User: The target is an RHS repeat domain-containing protein from an unclassified Mesorhizobium.

Target sequence: MRQTKRKSESIHGNVVSENRTISSIQYAAGYGYDLDKNLTQITYPSGLLVSYQRDAQGRVVGITSKLNVTASTVTLASGGQYLPFGSMNALAQGNGVQMTYSYDQDYRLTRIQAGAAQDLTIGYDAASHIASLTDGVTPSLTQTFQYDLVGRVTNGVGTYG

Starting binder: MRRPRLSLFPDRIVLEFPDGRRLVIPIPPDMRDPNDQLILFATFRFALRQGGIPPRLAIRPVR

In silico complex, binder last:
């Protein structure tokens, strides 16, 4: 292995672990679907497995991963609940921290909070494109985005570190 | 220390490591609500932050 392996934490490192060196891109090696043909599982060449749990209406309510088929399952998110109008209202993170969400009067997501570990504020431009992601935990990671006439990010000088 | 990048595309989330390797995570095609896509994106960001250096974020609304 030529790449230096980053320090991985136990539960949350499964999705981002790297143990193959031949390709710069790890695409899925396989997909699993439920009876309604909704995606429920992604398998990668490394053996990494990402799975989506769904409610009786087919909506995603959880995310798990396994480093490989014999490893213990790691919960990334669980307990998803949805508003009557379709948007998610609640999701617990794998360490049990509840993710909370704020919406504006146009029902656009404006803030995502998870205890002390995540505080993102989403700003929108007049066309409802995401114009900023403000990081309330690590302000130097705050980013802004600009768009051309076809909606591609032109991305002038960023504000993240 | 360089940070990984986590990017939100219309149909996928891409994690790019500082050494150039990338992990592509398809967004379930049935998850059409932009709010839910952002929540999925933030879930992977949270996992990365708990596991190490928090990623730089990117939004890619077109391919």
């Amino acid at each position: 292995m030529r790449q230096t392996k980053r320090k991985s934490e136990s539960i949350h490192g499964n999705v981002v672990s790297e143990n193959r060196t031949i390709s710069s891109i790890q695409y899925a090696a396989g997909y699993g679907y439920d009876l309604d043909k909704n995606l429920t599982q992604i398998t990668y060449p490394s053996g990494l497995l990402v799975s989506y749990q769904r409610d009786a209406q087919g909506r995603v309510v959880g995310i798990t991963s396994k480093l490989n088929v014999t490893a213990s399952t790691v919960t990334l998110a669980s307990g998803g609940q949805y508003l009557p109008f379709g948007s998610m209202n609640a999701l617990a993170q794998g360490n049990g921290v509840q993710m909370t969400y704020s919406y504006d009067q146009d029902y656009r997501l404006t803030r995502i909070q998870a205890g002390a570990a995540q505080d993102l504020t989403i700003g929108y431009d007049a066309a409802s494109h995401i114009a900023s992601l403000t990081d309330g935990v690590t302000p130097s990671l705050t980013q802004t985005f600009q768009y051309d006439l076809v909606g591609r990010v032109t991305n002038g000088v960023g504000t993240y570190g | 220390m360089r940070r990984p990048r986590l990017s939100l595309f219309p149909d996928r989330i891409v994690l790019e490591f500082p050494d150039g390797r990338r992990l592509v995570i398809p967004i379930p095609p049935d998850m059409r609500d932009p709010n839910d896509q952002l929540i999925l994106f933030a879930t992977f960001r949270f996992a990365l932050r708990q596991g190490g250096i928090p990623p730089r974020l990117a939004i890619r609304p077109v391919r």

Every structure and outcome here comes from computed predictions, not from measurements.

Is changing binder Leu38 to Tyr and Ile39 to Asn deleterious to binding?

Advisor: Yes, it is predicted to be severely deleterious. In the starting binder's helix, Leu38 rests against target Leu109 and Ile130, and Ile39 against target Met88 and Tyr101. Extra bulk and a polar amide may suit this hydrophobic surface poorly, but the design cannot be placed reliably, and neither replacement can be blamed alone.

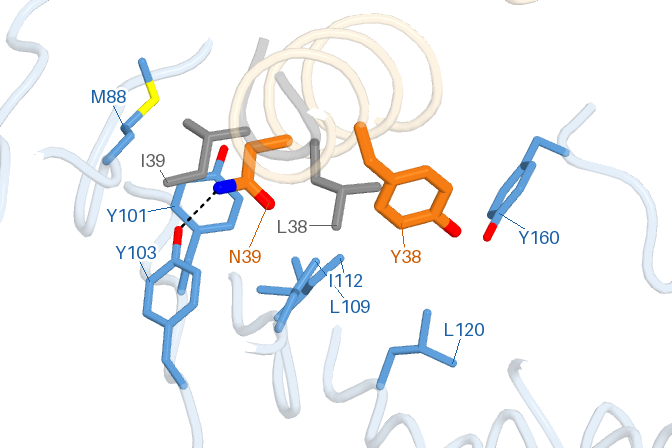
Binder Leu38 to Tyr and Ile39 to Asn, with old side chains gray, new ones orange, and target residues including Met88, Tyr101 and Leu109 blue. Each close-up shows one of several predicted models, with close polar atoms joined by dashes; the text counts only contacts that most of the models share.

User: Characterise the effect of binder Arg45 to Met.

Advisor: Favourable: predicted binding improves, making this the current lead. On the helix, arginine hydrogen-bonds to target Gln118, contacts Leu120 and forms a salt bridge with Asp135. Methionine only grazes them, which does not explain the gain. Binder Arg49 picks up a hydrogen bond to target Gln118, so perhaps it benefits from losing a charged neighbour.

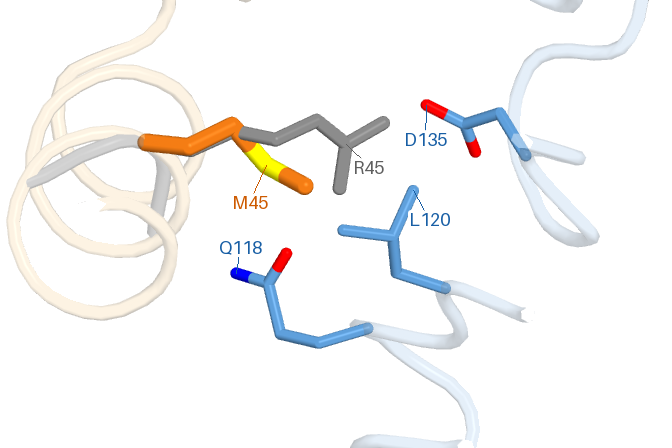
Binder Arg45 to Met beside target Gln118, Leu120 and Asp135.

User: If Phe44 to Glu goes into the binder, is the complex more or less stable?

Advisor: Much less stable, by prediction. This helix phenylalanine lies against target Leu76, whereas glutamate yields no dependable binding arrangement. Putting a charge against a hydrophobic side chain is probably costly.

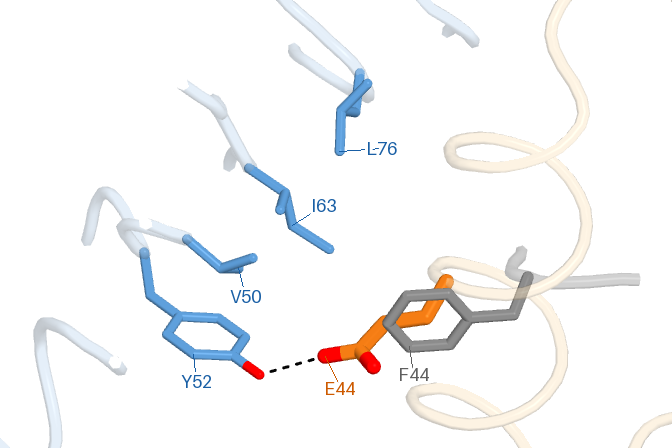
Binder Phe44 to Glu with target Val50, Tyr52, Ile63 and Leu76.

User: How does Phe44 to Tyr change the binder's engagement with the target?

Advisor: It strengthens predicted engagement. Tyrosine keeps the ring's contact with target Leu76 and adds a hydrogen bond to target Tyr52, the likely source of the gain. The current lead now carries Tyr44 and Met45.

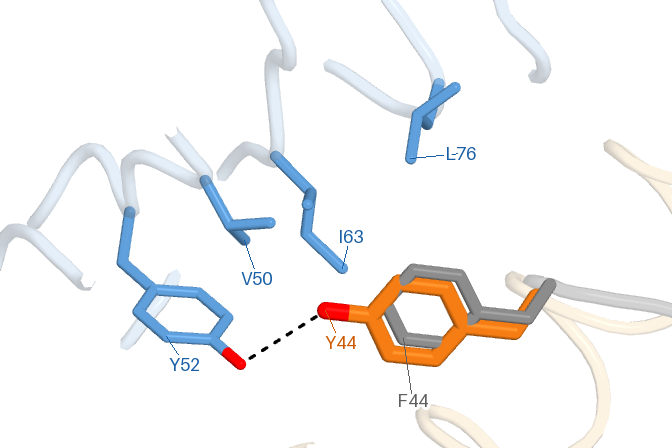
Binder Phe44 to Tyr with target Val50, Tyr52, Ile63 and Leu76.

User: Should I expect binder Asp19 to Gly with Leu23 to Ala to leave binding intact, or change it?

Advisor: Expect a large change for the worse. Loop position 19 has no lasting target contact either way. On the binder's third strand, Leu23 touches target Gln26, Tyr44 and Leu48, and alanine loses all of these. The binder shifts, and its Arg22 loses a backbone hydrogen bond to target Gln26. Lost packing is a plausible cause, though the replacements are not separated.

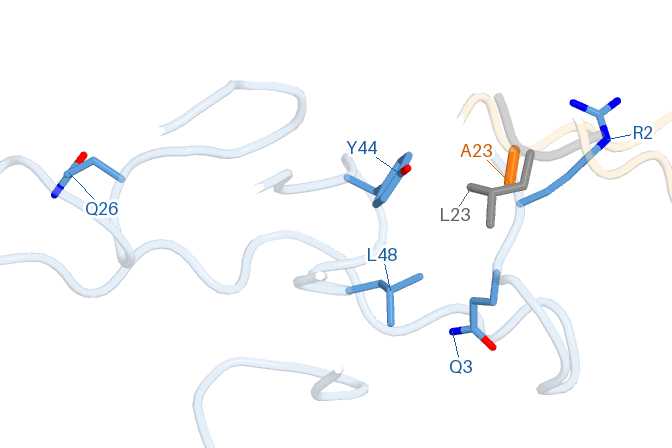
Binder Leu23 to Ala near target Gln26, Tyr44 and Leu48.

User: Hypothetically, does Asp33 to Pro make this binder worse or better?

Advisor: Far worse, in the prediction. The aspartate, in the loop before the helix, hydrogen-bonds to target Ser87. Proline's side chain cannot do that and also restricts the backbone, either of which may explain why no reliable complex emerges.

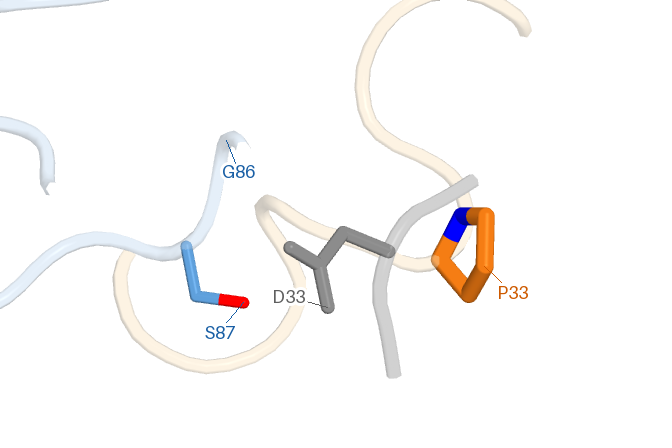
Binder Asp33 to Pro beside target Gly86 and Ser87.

User: Is binder Asp36 to Gln deleterious to binding?

Advisor: Yes, it is predicted to be deleterious. This helix aspartate hydrogen-bonds to the backbone of target Met88, while glutamine merely brushes that loop. Binder Asp33 also loses its bond to target Ser87, and contacts gained elsewhere do not compensate. The short carboxylate seems to fit better than a longer, neutral amide.

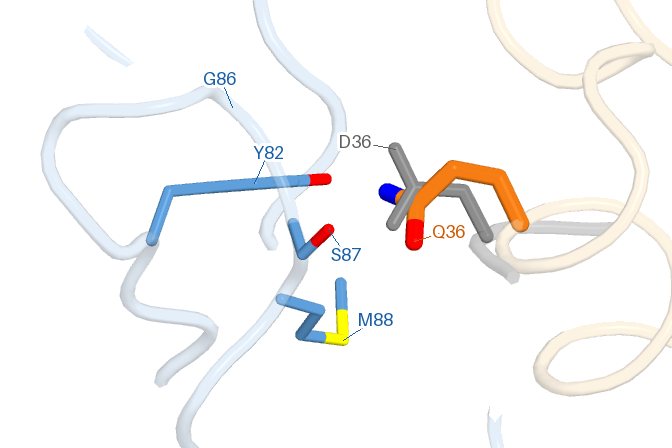
Binder Asp36 to Gln with target Tyr82, Gly86, Ser87 and Met88.

User: Characterise the effect of binder Leu23 to Tyr together with Arg49 to Lys.

Advisor: Unfavourable: modelled binding suffers. The new tyrosine keeps contact with target Tyr44 but loses Gln26 and Leu48. On the helix, lysine retains arginine's bonds to target Gln118 and Asp135 and reaches Leu141, but gives up Val137 and Thr138. The binder moves, and its strand loses backbone pairing with target Gln26. Either the bulky ring or lysine's more limited hydrogen bonding could be responsible.

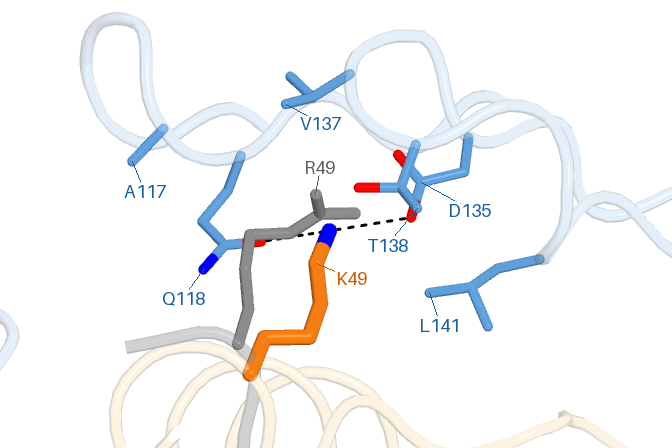
Binder Arg49 to Lys among target Gln118, Asp135, Val137, Thr138 and Leu141.

User: If Asn35 to Ile goes into the binder, is the complex more or less stable?

Advisor: It is computed to be far less stable. Early in the helix, asparagine hydrogen-bonds to target Ser87 and the backbones of Tyr107 and Leu109, while touching Tyr103. Isoleucine keeps only packing against target Leu109, and the binder repositions. The amide probably anchors a polar network that a hydrocarbon cannot sustain.

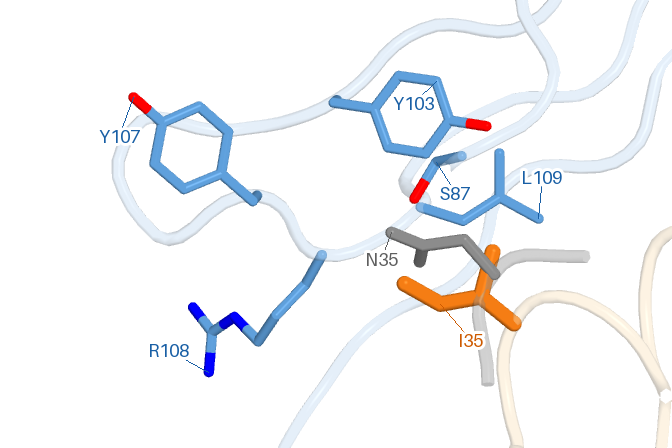
Binder Asn35 to Ile with target Ser87, Tyr103, Tyr107 and Leu109.

User: How does Arg3 to Lys change the binder's engagement?

Advisor: It weakens predicted engagement. This loop arginine leans on target Leu141, while lysine finds no consistent partner. The binder shifts, separating its Pro54 from target Leu141 and its Arg49 from target Val137 and Thr138. Positive charge alone appears insufficient here.

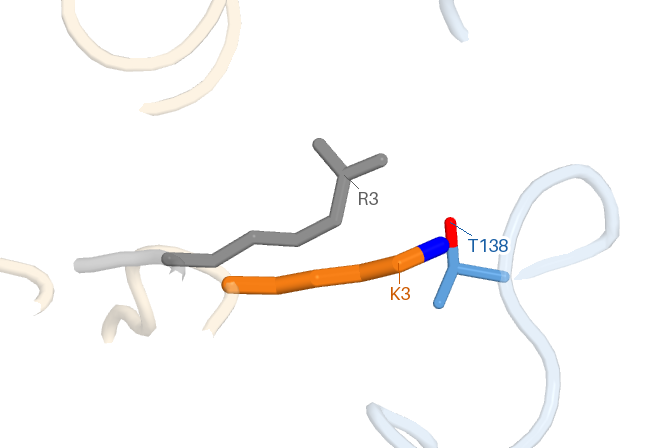
Binder Arg3 to Lys with target Thr138, the old binder overlaid on the new pose.

User: Should I expect binder Pro61 to Val to leave binding intact?

Advisor: No, expect it to worsen. Proline, in the binder's tail, sits against target Tyr147 and Val153, but valine makes no persistent contact. The binder shifts, and its Leu57 and Ile59 leave target Leu133. Proline's rigid ring may hold this stretch in place.

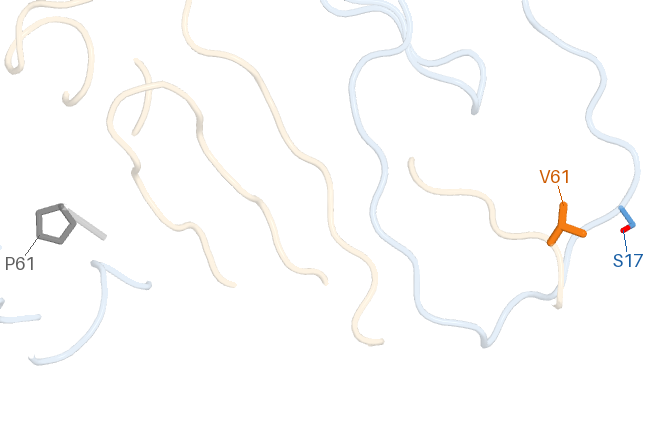
Binder Pro61 to Val with target Ser17, the old binder overlaid on the new pose.

User: Hypothetically, does Ala47 to Trp make the binder worse or better?

Advisor: Worse, according to the prediction. This helix alanine scarcely reaches target Leu76, and tryptophan does pack against it. However, binder Asp33 loses its bond to target Ser87, and binder Arg49 loses target Val137 and Thr138. Accommodating the large ring may disturb more valuable contacts than it adds.

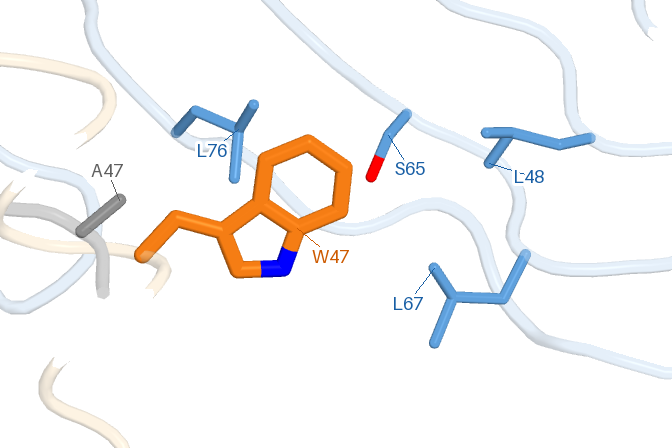
Binder Ala47 to Trp near target Leu48, Ser65, Leu67 and Leu76.

User: Is binder Leu38 to Gly deleterious to binding?

Advisor: Yes, strongly so in the model. Glycine hardly reaches target Leu109 and Ile130, where leucine nestles. The binder settles differently: its Leu8 meets target Ile130 and Phe145, while its third strand loses contacts with target Gln26 and Leu48. Glycine probably leaves a hydrophobic gap and may also loosen the helix.

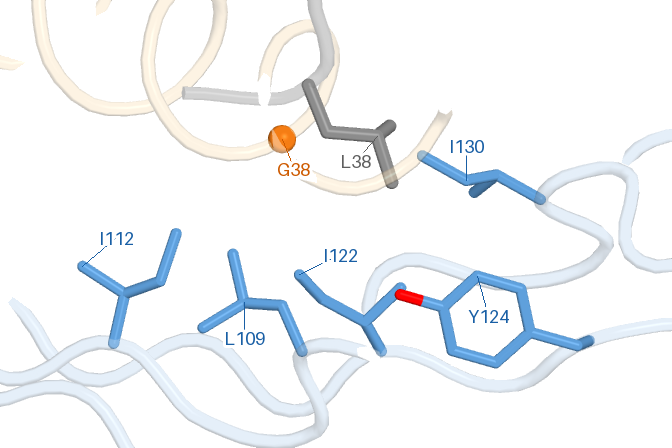
Binder Leu38 to Gly among target Leu109, Ile112, Ile122 and Ile130.

User: Characterise the effect of binder Leu57 to Tyr with Val62 to Ile.

Advisor: Unfavourable: predicted binding declines. On the fourth strand, tyrosine preserves leucine's contacts with target Leu120 and Leu133, adds Leu141, and hydrogen-bonds to Asp135 and, through its backbone, Gln143. In the tail, isoleucine loses valine's contacts with target Gly151 and Arg152. Binder Arg3 and Arg49 also lose contacts. The losses apparently outweigh the gains, though each replacement's share is unknown.

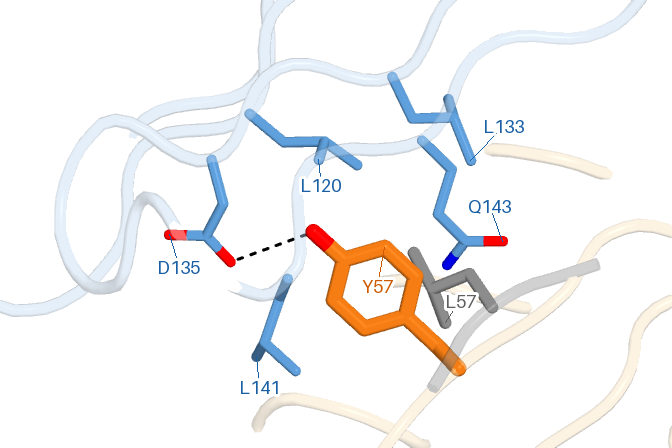
Binder Leu57 to Tyr with target Leu120, Leu133, Asp135, Leu141 and Gln143.

User: If Arg3 to His and Leu23 to Met go into the binder, is the complex more or less stable?

Advisor: More stable, by prediction, so both join the current lead. Histidine preserves the contact with target Leu141. Methionine keeps target Tyr44 and Leu48, though not Gln26. Binder Asp33 gains packing against target Ser87, and binder Thr43 trades target Ile63 for Met99. A flexible methionine may help the strand settle, but these modest changes do not clearly explain the gain, and neither replacement earns the credit alone.

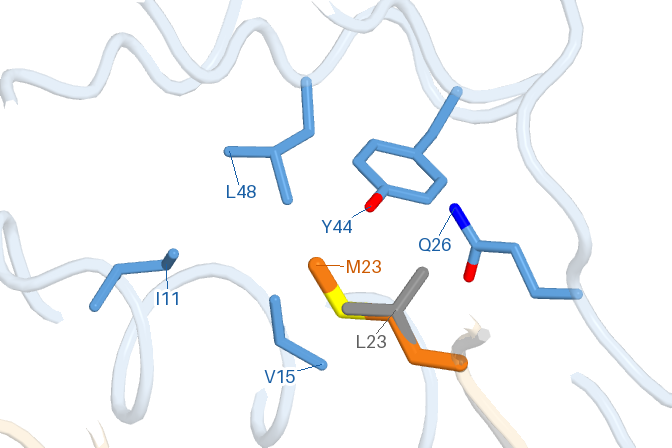
Binder Leu23 to Met near target Ile11, Val15, Gln26, Tyr44 and Leu48.

User: How do Phe46 to Leu and Val62 to Asn change the binder's engagement?

Advisor: They greatly weaken modelled engagement. The helix phenylalanine contacts target Met99, Ile112, Gln118 and Leu120, whereas leucine meets Gln93, Ala117 and Gln118. Asparagine loses valine's contact with target Arg152. The binder shifts, and its Arg49 releases target Gln118. Losing the ring from a hydrophobic patch is a plausible cause, but the tail replacement may contribute.

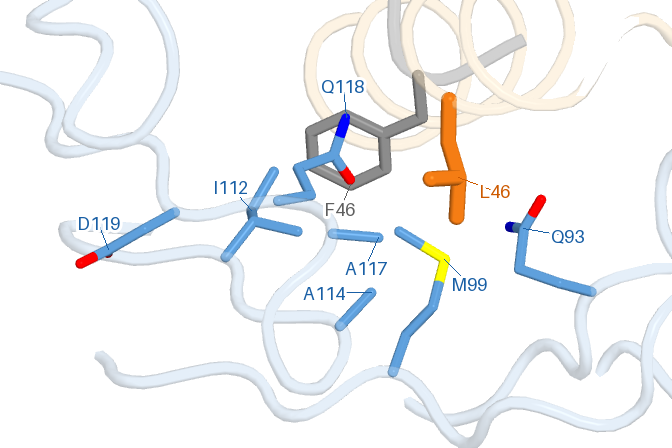
Binder Phe46 to Leu among target Gln93, Met99, Ile112, Ala117 and Gln118.

User: Which design is best overall?

Advisor: The one carrying Arg3 to His, Leu23 to Met, Phe44 to Tyr and Arg45 to Met. It is predicted to bind far better than the start, with a confidently modelled interface.

Its sequence is: MRHPRLSLFPDRIVLEFPDGRRMVIPIPPDMRDPNDQLILFATYMFALRQGGIPPRLAIRPVR

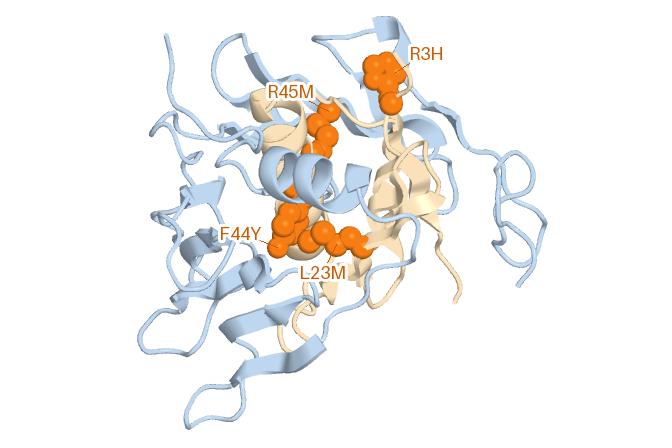
The whole final complex, with the target pale blue, the binder pale orange and side chains that differ from the start as orange spheres.

User: What does this target want from a binder?

Advisor: The predictions favour a helix combining hydrophobic packing with well-placed polar groups. Binder Leu38 covers target Leu109 and Ile130, while binder Tyr44 offers a ring to target Leu76 and a hydrogen bond to Tyr52. Binder Ile39 and Phe46 also look worth keeping, although that evidence comes from paired replacements. Short polar side chains at binder Asp33, Asn35 and Asp36 hold the target loops around Ser87 and Leu109. Methionine is preferred to arginine at binder position 45, with Arg49 engaging target Gln118, Asp135 and Thr138.

Outside the helix, they favour methionine or leucine at binder position 23, against target Tyr44 and Leu48, with the strand's backbone paired to target Gln26. Histidine or arginine at binder position 3 maintains contact with target Leu141, and binder Leu57, Ile59, Pro61 and Val62 supply nonpolar packing toward the chain's end.

In the binder, the predictions argue most strongly against glutamate at 44, glycine at 38, proline at 33 and isoleucine at 35. Even conservative replacements such as Arg3 to Lys, or contact-adding ones such as Ala47 to Trp, can lower predicted binding, apparently by unsettling the rest of the interface.